The target is the PAS domain of the aerobic respiration control sensor protein ArcB from Escherichia coli.

Target sequence: QSSFLRSFLDASPDLVFYRNEDKEFSGCNRAMELLTGKSEKQLVHLKPADVYSPEAAAKVIETDEKVFRHN

Starting minibinder sequence: LAFLLIYLIKKLTKLAKKFFKTGDDEFLLTIIAKDDDGDDVKVNILLEKEFHVDENGRKSITVHAHALIILPNGKVILHVGITFDLNDDDN

Folding the sequences together gives this model.
Amino acid sequence: QSSFLRSFLDASPDLVFYRNEDKEFSGCNRAMELLTGKSEKQLVHLKPADVYSPEAAAKVIETDEKVFRHN
Amino acid sequence: LAFLLIYLIKKLTKLAKKFFKTGDDEFLLTIIAKDDDGDDVKVNILLEKEFHVDENGRKSITVHAHALIILPNGKVILHVGITFDLNDDDN
């Protein structure tokens, strides 16, 4: 399953990643790996604060709140 | 989960292209999608723009599409980022 999904993701030059309910990275494409300098395997279970600058991580938290409260 | 994610990435890409052409900086919406079993799932979507100017003065806009996928057994946060160059040729 992950290789099928990953093959689809890598056909796109766009930035793609997804996270679980605990906000940990669960998967990404090649564009994300190039951006972060980390492989998908290295990113899994990390959180934005483990990967991004404090400013970028704070922005991600703000964005998450907007999406979670929208109804 | 894999088929739902593929569908949503395609949907978000289409939405991002439309949103890029608007004058809005942010857009929130909810859609209903089908999970891999054919059941309805709710997806909350946020679209936003981030403007960039690089060291050579090249301008671009990244449209960030964020999707909260509400599943019976948990939630997934999907992100698609699409960058549009603004320094395109006249032709």

All structures and binding effects described here were computed, and none was measured.

## Variant 1

The binder received valine in place of Ile9, threonine in place of Asn44 and phenylalanine in place of His79. Ile9 had touched target Phe8 and Val16, while Asn44 had hydrogen-bonded to the target backbone at Val67 and His70, and His79 at Phe17.

The edits were predicted to be tolerated but were not kept. The binder shifted, and the backbone of Phe79 paired with target Arg19. New contacts may have offset the lost bonds of Asn44.

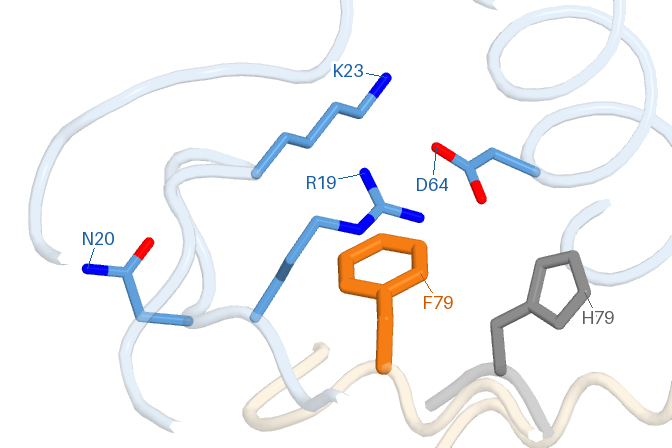
Phenylalanine (orange) in place of His79 (gray), with target Arg19, Lys23 and Asp64 (blue) and the old binder overlaid on the new pose. These views use one predicted model apiece and draw its polar contacts as dashes; the text goes by what most predictions agree on, which may be fewer bonds.

## Variant 2

This variant put tryptophan in place of Ile9, serine in place of Glu48, and asparagine in place of both Lys42 and Lys75. On the target, Ile9 had touched Phe8 and Val16, Glu48 had formed a salt bridge with Lys59, Lys42 had grazed Asn71, and Lys75 had bonded to Glu21.

It ranked far worse and could not be placed reliably on the target. Crowding by tryptophan or loss of the salt bridge are possible causes.

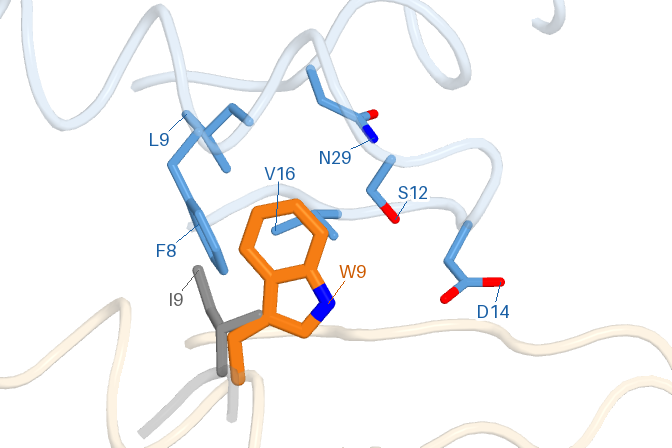
Tryptophan in place of Ile9, with target Phe8, Leu9 and Val16.

## Variant 3

The starting design next took isoleucine in place of Leu5, which had rested against target Leu5 and Tyr18, and histidine in place of Gly81, a backbone partner of target Leu15.

Computed binding went down. His81 reached target Leu15 and Phe17, but Ile5 lost target Tyr18. That loss may have mattered, though neither edit can be blamed alone.

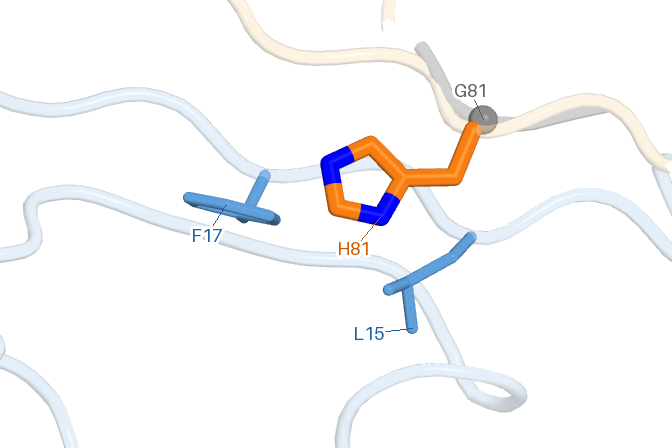
Histidine in place of Gly81, with target Leu15 and Phe17.

## Variant 4

Lysine went in place of His66 and Ile82, which had touched target Thr63 and Asp14 respectively. Isoleucine went in place of Lys75 and Gly81, backbone partners of target Glu21 and Leu15.

The ranking hardly moved, and the starting design stayed. Lys82 formed a salt bridge with target Asp14, as did Lys66 with target Asp64. Lys66 also lay near the positive target Arg19, so repulsion may have offset the gains.

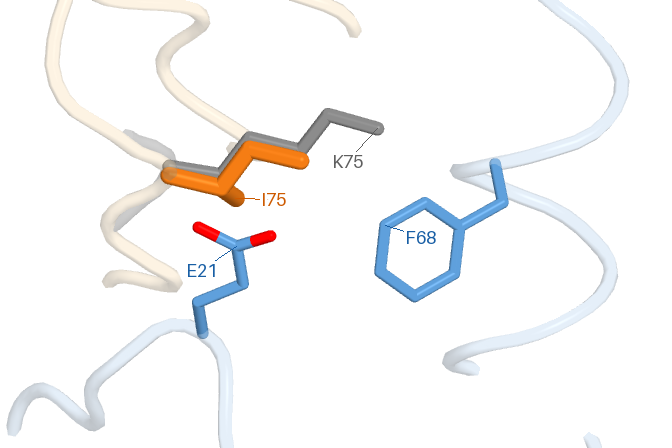
Isoleucine in place of Lys75, with target Glu21 and Phe68.

## Variant 5

Lysine in place of Ile82, beside target Asp14, now came with glycine in place of His64, which had no lasting target contact.

The modelled interface improved, making this the best design so far. Lys82 added a salt bridge to target Asp14, while Gly64 stayed out of contact. A positive side chain plausibly suits an aspartate better than a hydrocarbon does, although an indirect effect of the glycine cannot be excluded.

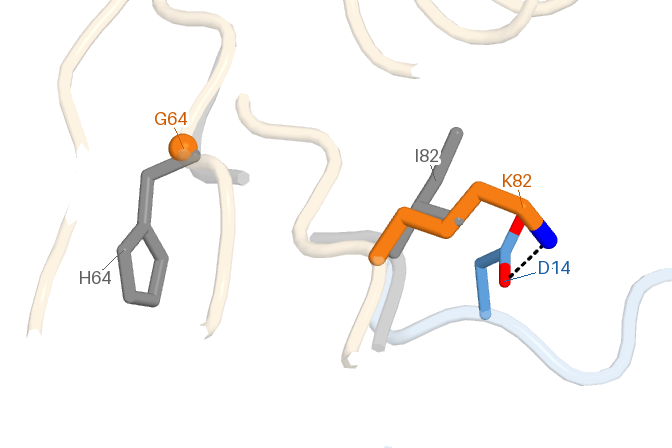
Lysine in place of Ile82 and glycine in place of His64, with target Asp14.

## Variant 6

The edits were arginine in place of Leu28, proline in place of Lys75 and aspartate in place of His79. Leu28 had touched target His70, Lys75 target Glu21, and His79 target Phe17 and Arg19.

Computed binding held steady, and nothing was carried forward. Asp79 formed a salt bridge with target Arg19, but binder Asn44 lost its bonds to the target backbone, perhaps an even trade.

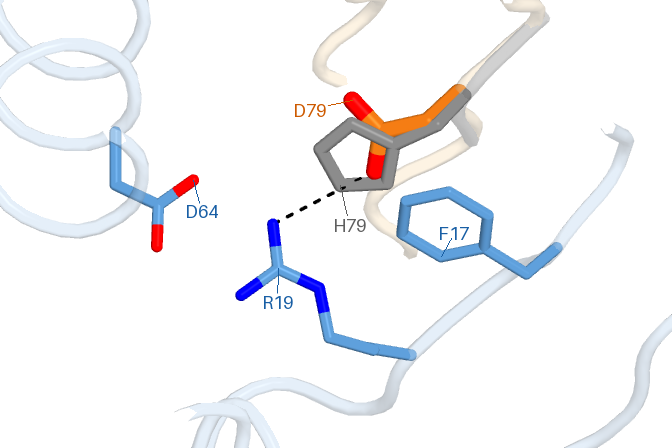
Aspartate in place of His79, with target Phe17, Arg19 and Asp64.

## Variant 7

Arginine in place of Leu28 was combined with methionine in place of Leu78 and valine in place of Lys82. The old residues had contacted target His70, Tyr18 and Asp14, in that order.

This was a slightly poorer predicted binder and was set aside. The pose shifted, and the binder's helix lost contacts with target Phe4, Val16 and Tyr18. Valine could not keep the salt bridge to target Asp14, which may also have contributed.

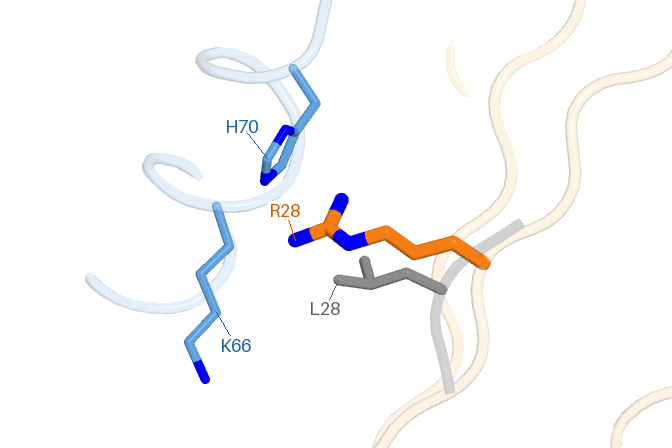
Arginine in place of Leu28, with target Lys66 and His70.

## Variant 8

The binder took valine in place of Ile9, tryptophan in place of His79 and histidine in place of Gly81. On the target, Ile9 had touched Phe8 and Val16, His79 had contacted Phe17 and Arg19, and Gly81 had paired with Leu15.

The combination was predicted to be advantageous and became the best design so far. Trp79 lay against target Phe17, Val60 and Thr63, His81 leaned on target Leu15, and Val9 kept the old contacts. The added rings probably covered more nonpolar surface while preserving the backbone pairing.

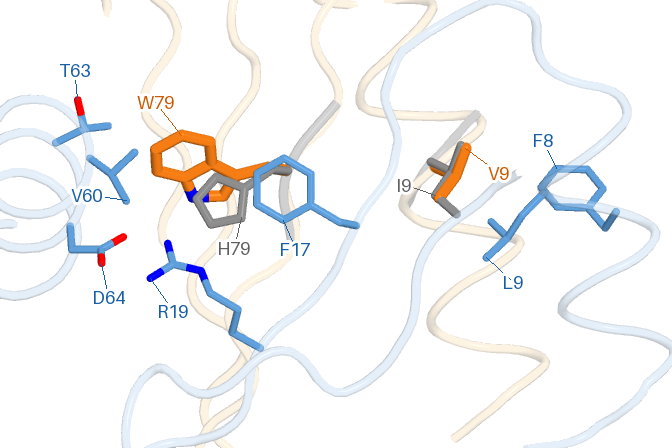
Tryptophan in place of His79 and valine in place of Ile9, with target Phe8, Phe17, Val60 and Thr63.

## Variant 9

Lysine went in place of Leu28, beside target His70, and isoleucine in place of His81, beside target Leu15. Glycine went in place of Trp79, which had covered target Phe17, Val60 and Thr63.

The variant ranked about the same and was not adopted. Gly79 kept only its backbone pairing, but Ile81 reached target Phe17, possibly making up for part of the missing ring.

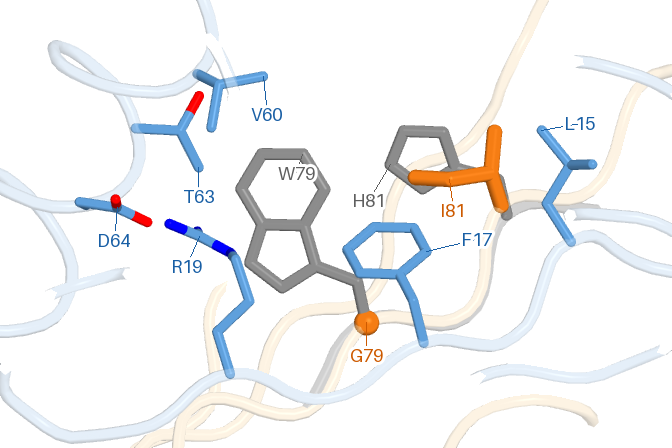
Glycine in place of Trp79 and isoleucine in place of His81, with target Leu15, Phe17, Val60 and Thr63.

## Variant 10

The binder's fourth strand received isoleucine in place of Val80, valine in place of Lys82 and lysine in place of Phe84. Val80 had touched target Val16, Lys82 had bridged to target Asp14, and Phe84 had lacked a regular partner.

The edits were predicted to be tolerated, leaving the best design so far unchanged. Ile80 and Val82 only grazed the target, but Lys84 took over the salt bridge, suggesting that the charge could come from either position.

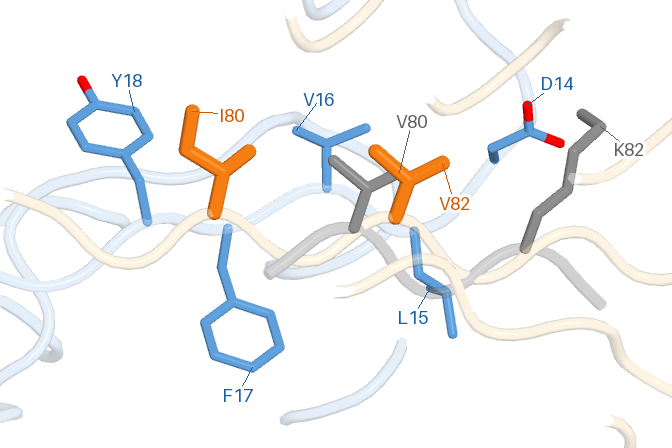
Isoleucine in place of Val80 and valine in place of Lys82, with target Asp14 through Tyr18 and the old binder overlaid on the new pose.

## Variant 11

Valine in place of Lys82 and lysine in place of Phe84 returned, alongside isoleucine in place of Leu5 and methionine in place of Leu78. Lys82 had been the partner of target Asp14, and both leucines had touched target Tyr18.

Computed binding went up, and all four edits were kept. Lys84 bridged to target Asp14, and Ile5 and Met78 both retained target Tyr18. Binder Ala2 and Val9 gained target Leu5 and Leu9 respectively, while Lys75 lost target Glu21. Closer helix packing may have helped, but no edit was tested alone.

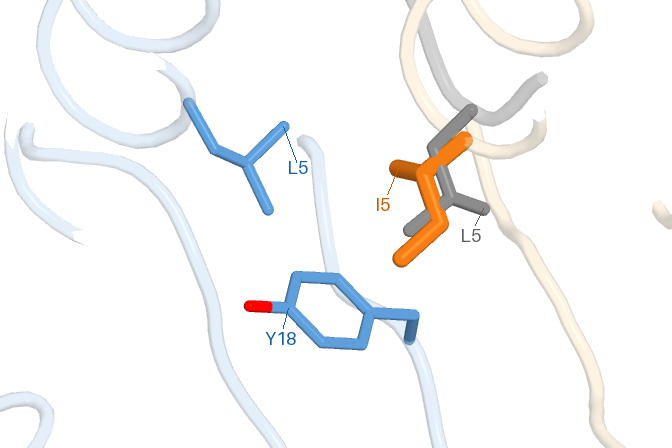
Isoleucine in place of binder Leu5, with target Leu5 and Tyr18.

## Variant 12

Aspartate went in place of Glu48, which had made a salt bridge with target Lys59 and a hydrogen bond with target Thr63. Phenylalanine went in place of Ile77, which had brushed target Asn20 and Glu21.

The modelled interface deteriorated, and both edits were dropped. Asp48 scarcely reached the old partners, and Phe77 added nothing. Aspartate has glutamate's charge but is one carbon shorter, so reach was the likely problem.

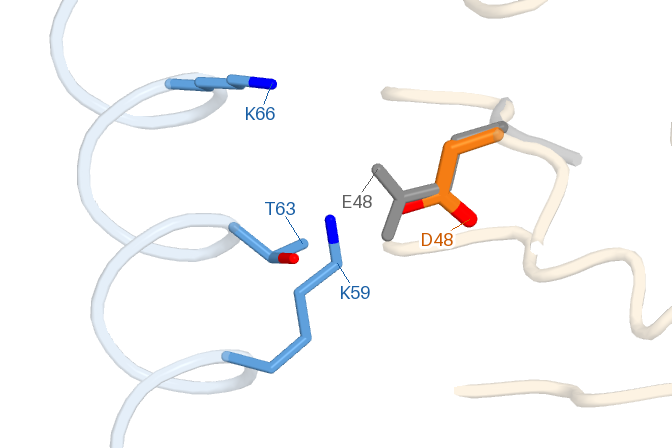
Aspartate in place of Glu48, with target Lys59, Thr63 and Lys66.

## Variant 13

This variant had methionine in place of Leu1, arginine in place of Leu28 and proline in place of Val76. Leu1 had made no consistent contact, Leu28 had touched target His70, and Val76 target Glu21.

It ranked slightly better and became the best design so far. Pro76 met target Phe68, and binder Lys75 and Glu48 gained salt bridges to target Glu21 and Lys66 respectively. Arg28 kept target His70 but sat near the like charge of target Lys66, which may have limited the gain.

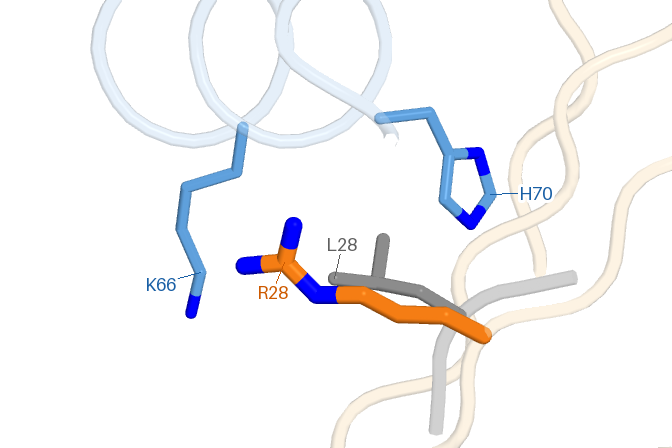
Arginine in place of Leu28, with target Lys66 and His70.

## Variant 14

The binder's helix took methionine in place of Ala2 and tryptophan in place of Lys10, neighbors of target Leu5 and Phe8. Its fourth strand took glutamine in place of Trp79 and tryptophan in place of His81. That strand's pairing had by now slid two residues, matching Trp79 with target Arg19 and His81 with target Phe17.

Computed binding was essentially unchanged, and the edits were not kept. The backbone pairing survived, and Trp81 covered target Phe17, Val60 and Thr63. This perhaps balanced binder Glu48 losing target Lys59 and Thr63.

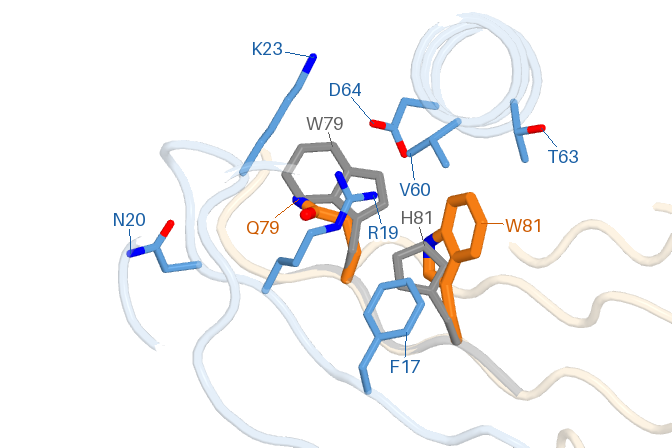
Glutamine in place of Trp79 and tryptophan in place of His81, with target Phe17, Arg19, Val60 and Thr63.

## Variant 15

The edits were glutamine in place of Leu29, glutamate in place of Leu46, arginine in place of Lys75 and tyrosine in place of Ile77. Leu29 had skimmed target His70, Leu46 had touched target Lys66 and Val67, and the other two had bonded to target Glu21.

The set was predicted to be tolerated but was not adopted. Glu46 gained a salt bridge to target Lys66 as binder Glu48 lost its own, apparently just an exchange. Tyr77 kept the backbone bond, while Arg75 fell out of contact.

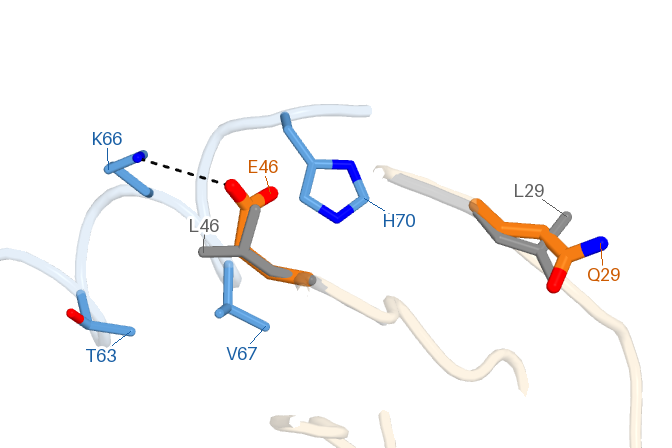
Glutamate in place of Leu46 and glutamine in place of Leu29, with target Lys66, Val67 and His70.

## Variant 16

The binder received lysine in place of Leu29, aspartate in place of Trp79 and phenylalanine in place of Lys84. Leu29 had grazed target His70, Trp79 had lain against target Arg19, Glu21, Lys23 and Asp64, and Lys84 had bridged to target Asp14.

The result was a poorer predicted binder and was discarded. Asp79 formed salt bridges with target Arg19 and Lys23 but approached the negative target Asp64. Phe84 gave up the bridge to target Asp14, and binder Val9 lost packing. Together these costs probably outweighed the new charge pairs.

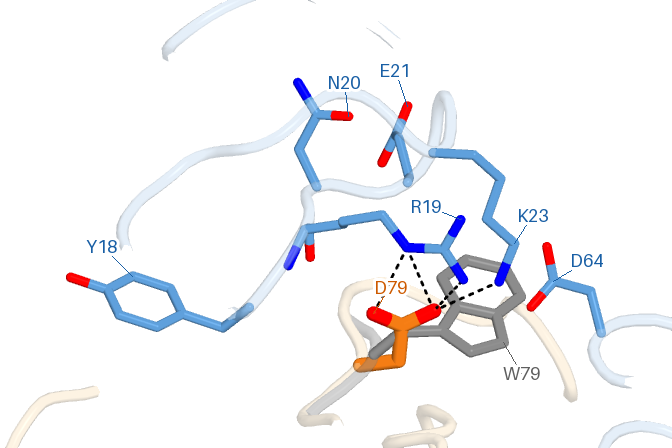
Aspartate in place of Trp79, with target Arg19, Lys23 and Asp64.

## Variant 17

This variant carried leucine in place of Asp25, glutamine in place of Leu29, asparagine in place of Asp39 and alanine in place of His66. Only His66 had made a firm contact, with target Thr63.

It ranked about level and was not kept. All four new residues made little or no target contact, suggesting that these side chains, His66 included, contributed little.

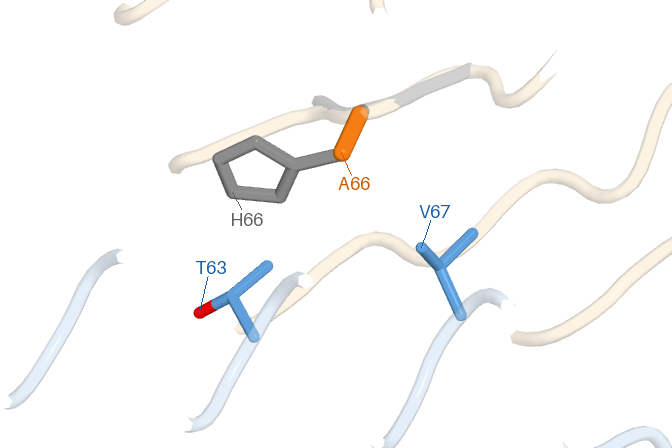
Alanine in place of His66, with target Thr63 and Val67.

## Variant 18

Tyrosine went in place of Asn44, which had bonded to the backbone of target Val67 and touched target His70. Serine went in place of Ile77, the backbone partner of target Glu21.

Computed binding stayed about the same, and the best design so far stood. Tyr44 rested against target Phe68 and His70, perhaps compensating for the lost hydrogen bond. Ser77 kept the backbone pairing, which does not use the side chain.

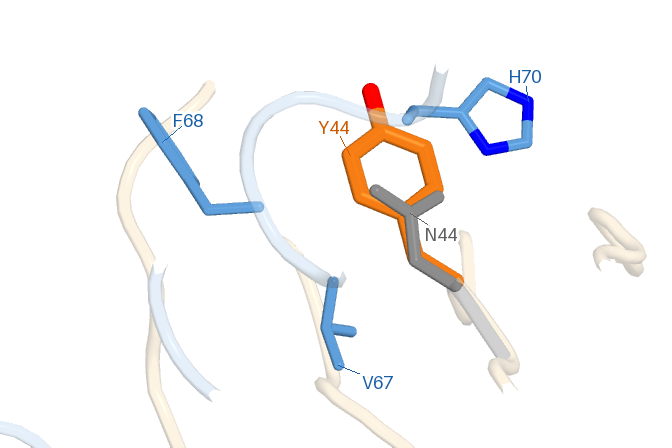
Tyrosine in place of Asn44, with target Val67, Phe68 and His70.

## The overall best design

Variant 13 was the overall best, a far better predicted binder than the start. It combined its own edits with those of variants 5, 8 and 11.

Final sequence: MAFLIIYLVKKLTKLAKKFFKTGDDEFRLTIIAKDDDGDDVKVNILLEKEFHVDENGRKSITVGAHALIILPNGKPIMWVHVTKDLNDDDN

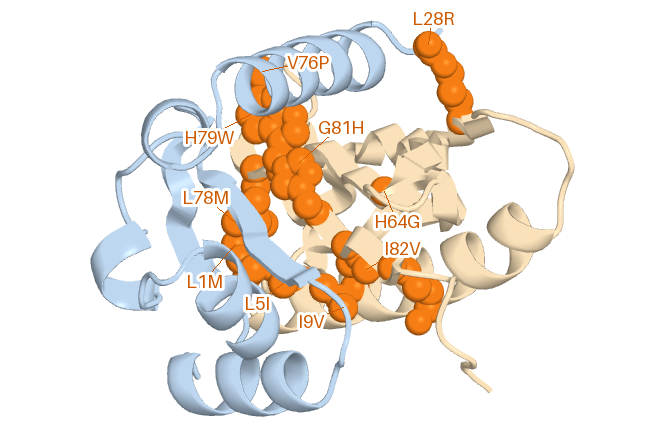
The final complex, with the target pale blue, the binder pale orange and side chains that differ from the start as orange spheres.

## What this target wants

The predictions favored a binder strand whose backbone at 77, 79, 81 and 83 paired with target Glu21, Arg19, Phe17 and Leu15. Rings at binder 79 and 81 suited this surface, though other side chains were tolerated. They also favored compact nonpolar helix residues at binder 2, 5, 6 and 9, facing the patch around target Leu5, Phe8 and Tyr18, while leucines at 46 and 68 and proline at 76 covered target Val67 and Phe68.

The preferred charges were a lysine at binder 82 or 84 for target Asp14 and a glutamate at 48, long enough to reach target Lys59 and Lys66. Because edits came in groups, the cautions are inferences: the predictions argued against leaving target Asp14 without a positive partner, shortening binder Glu48, putting tryptophan at binder 9, or bringing an acid close to target Asp64.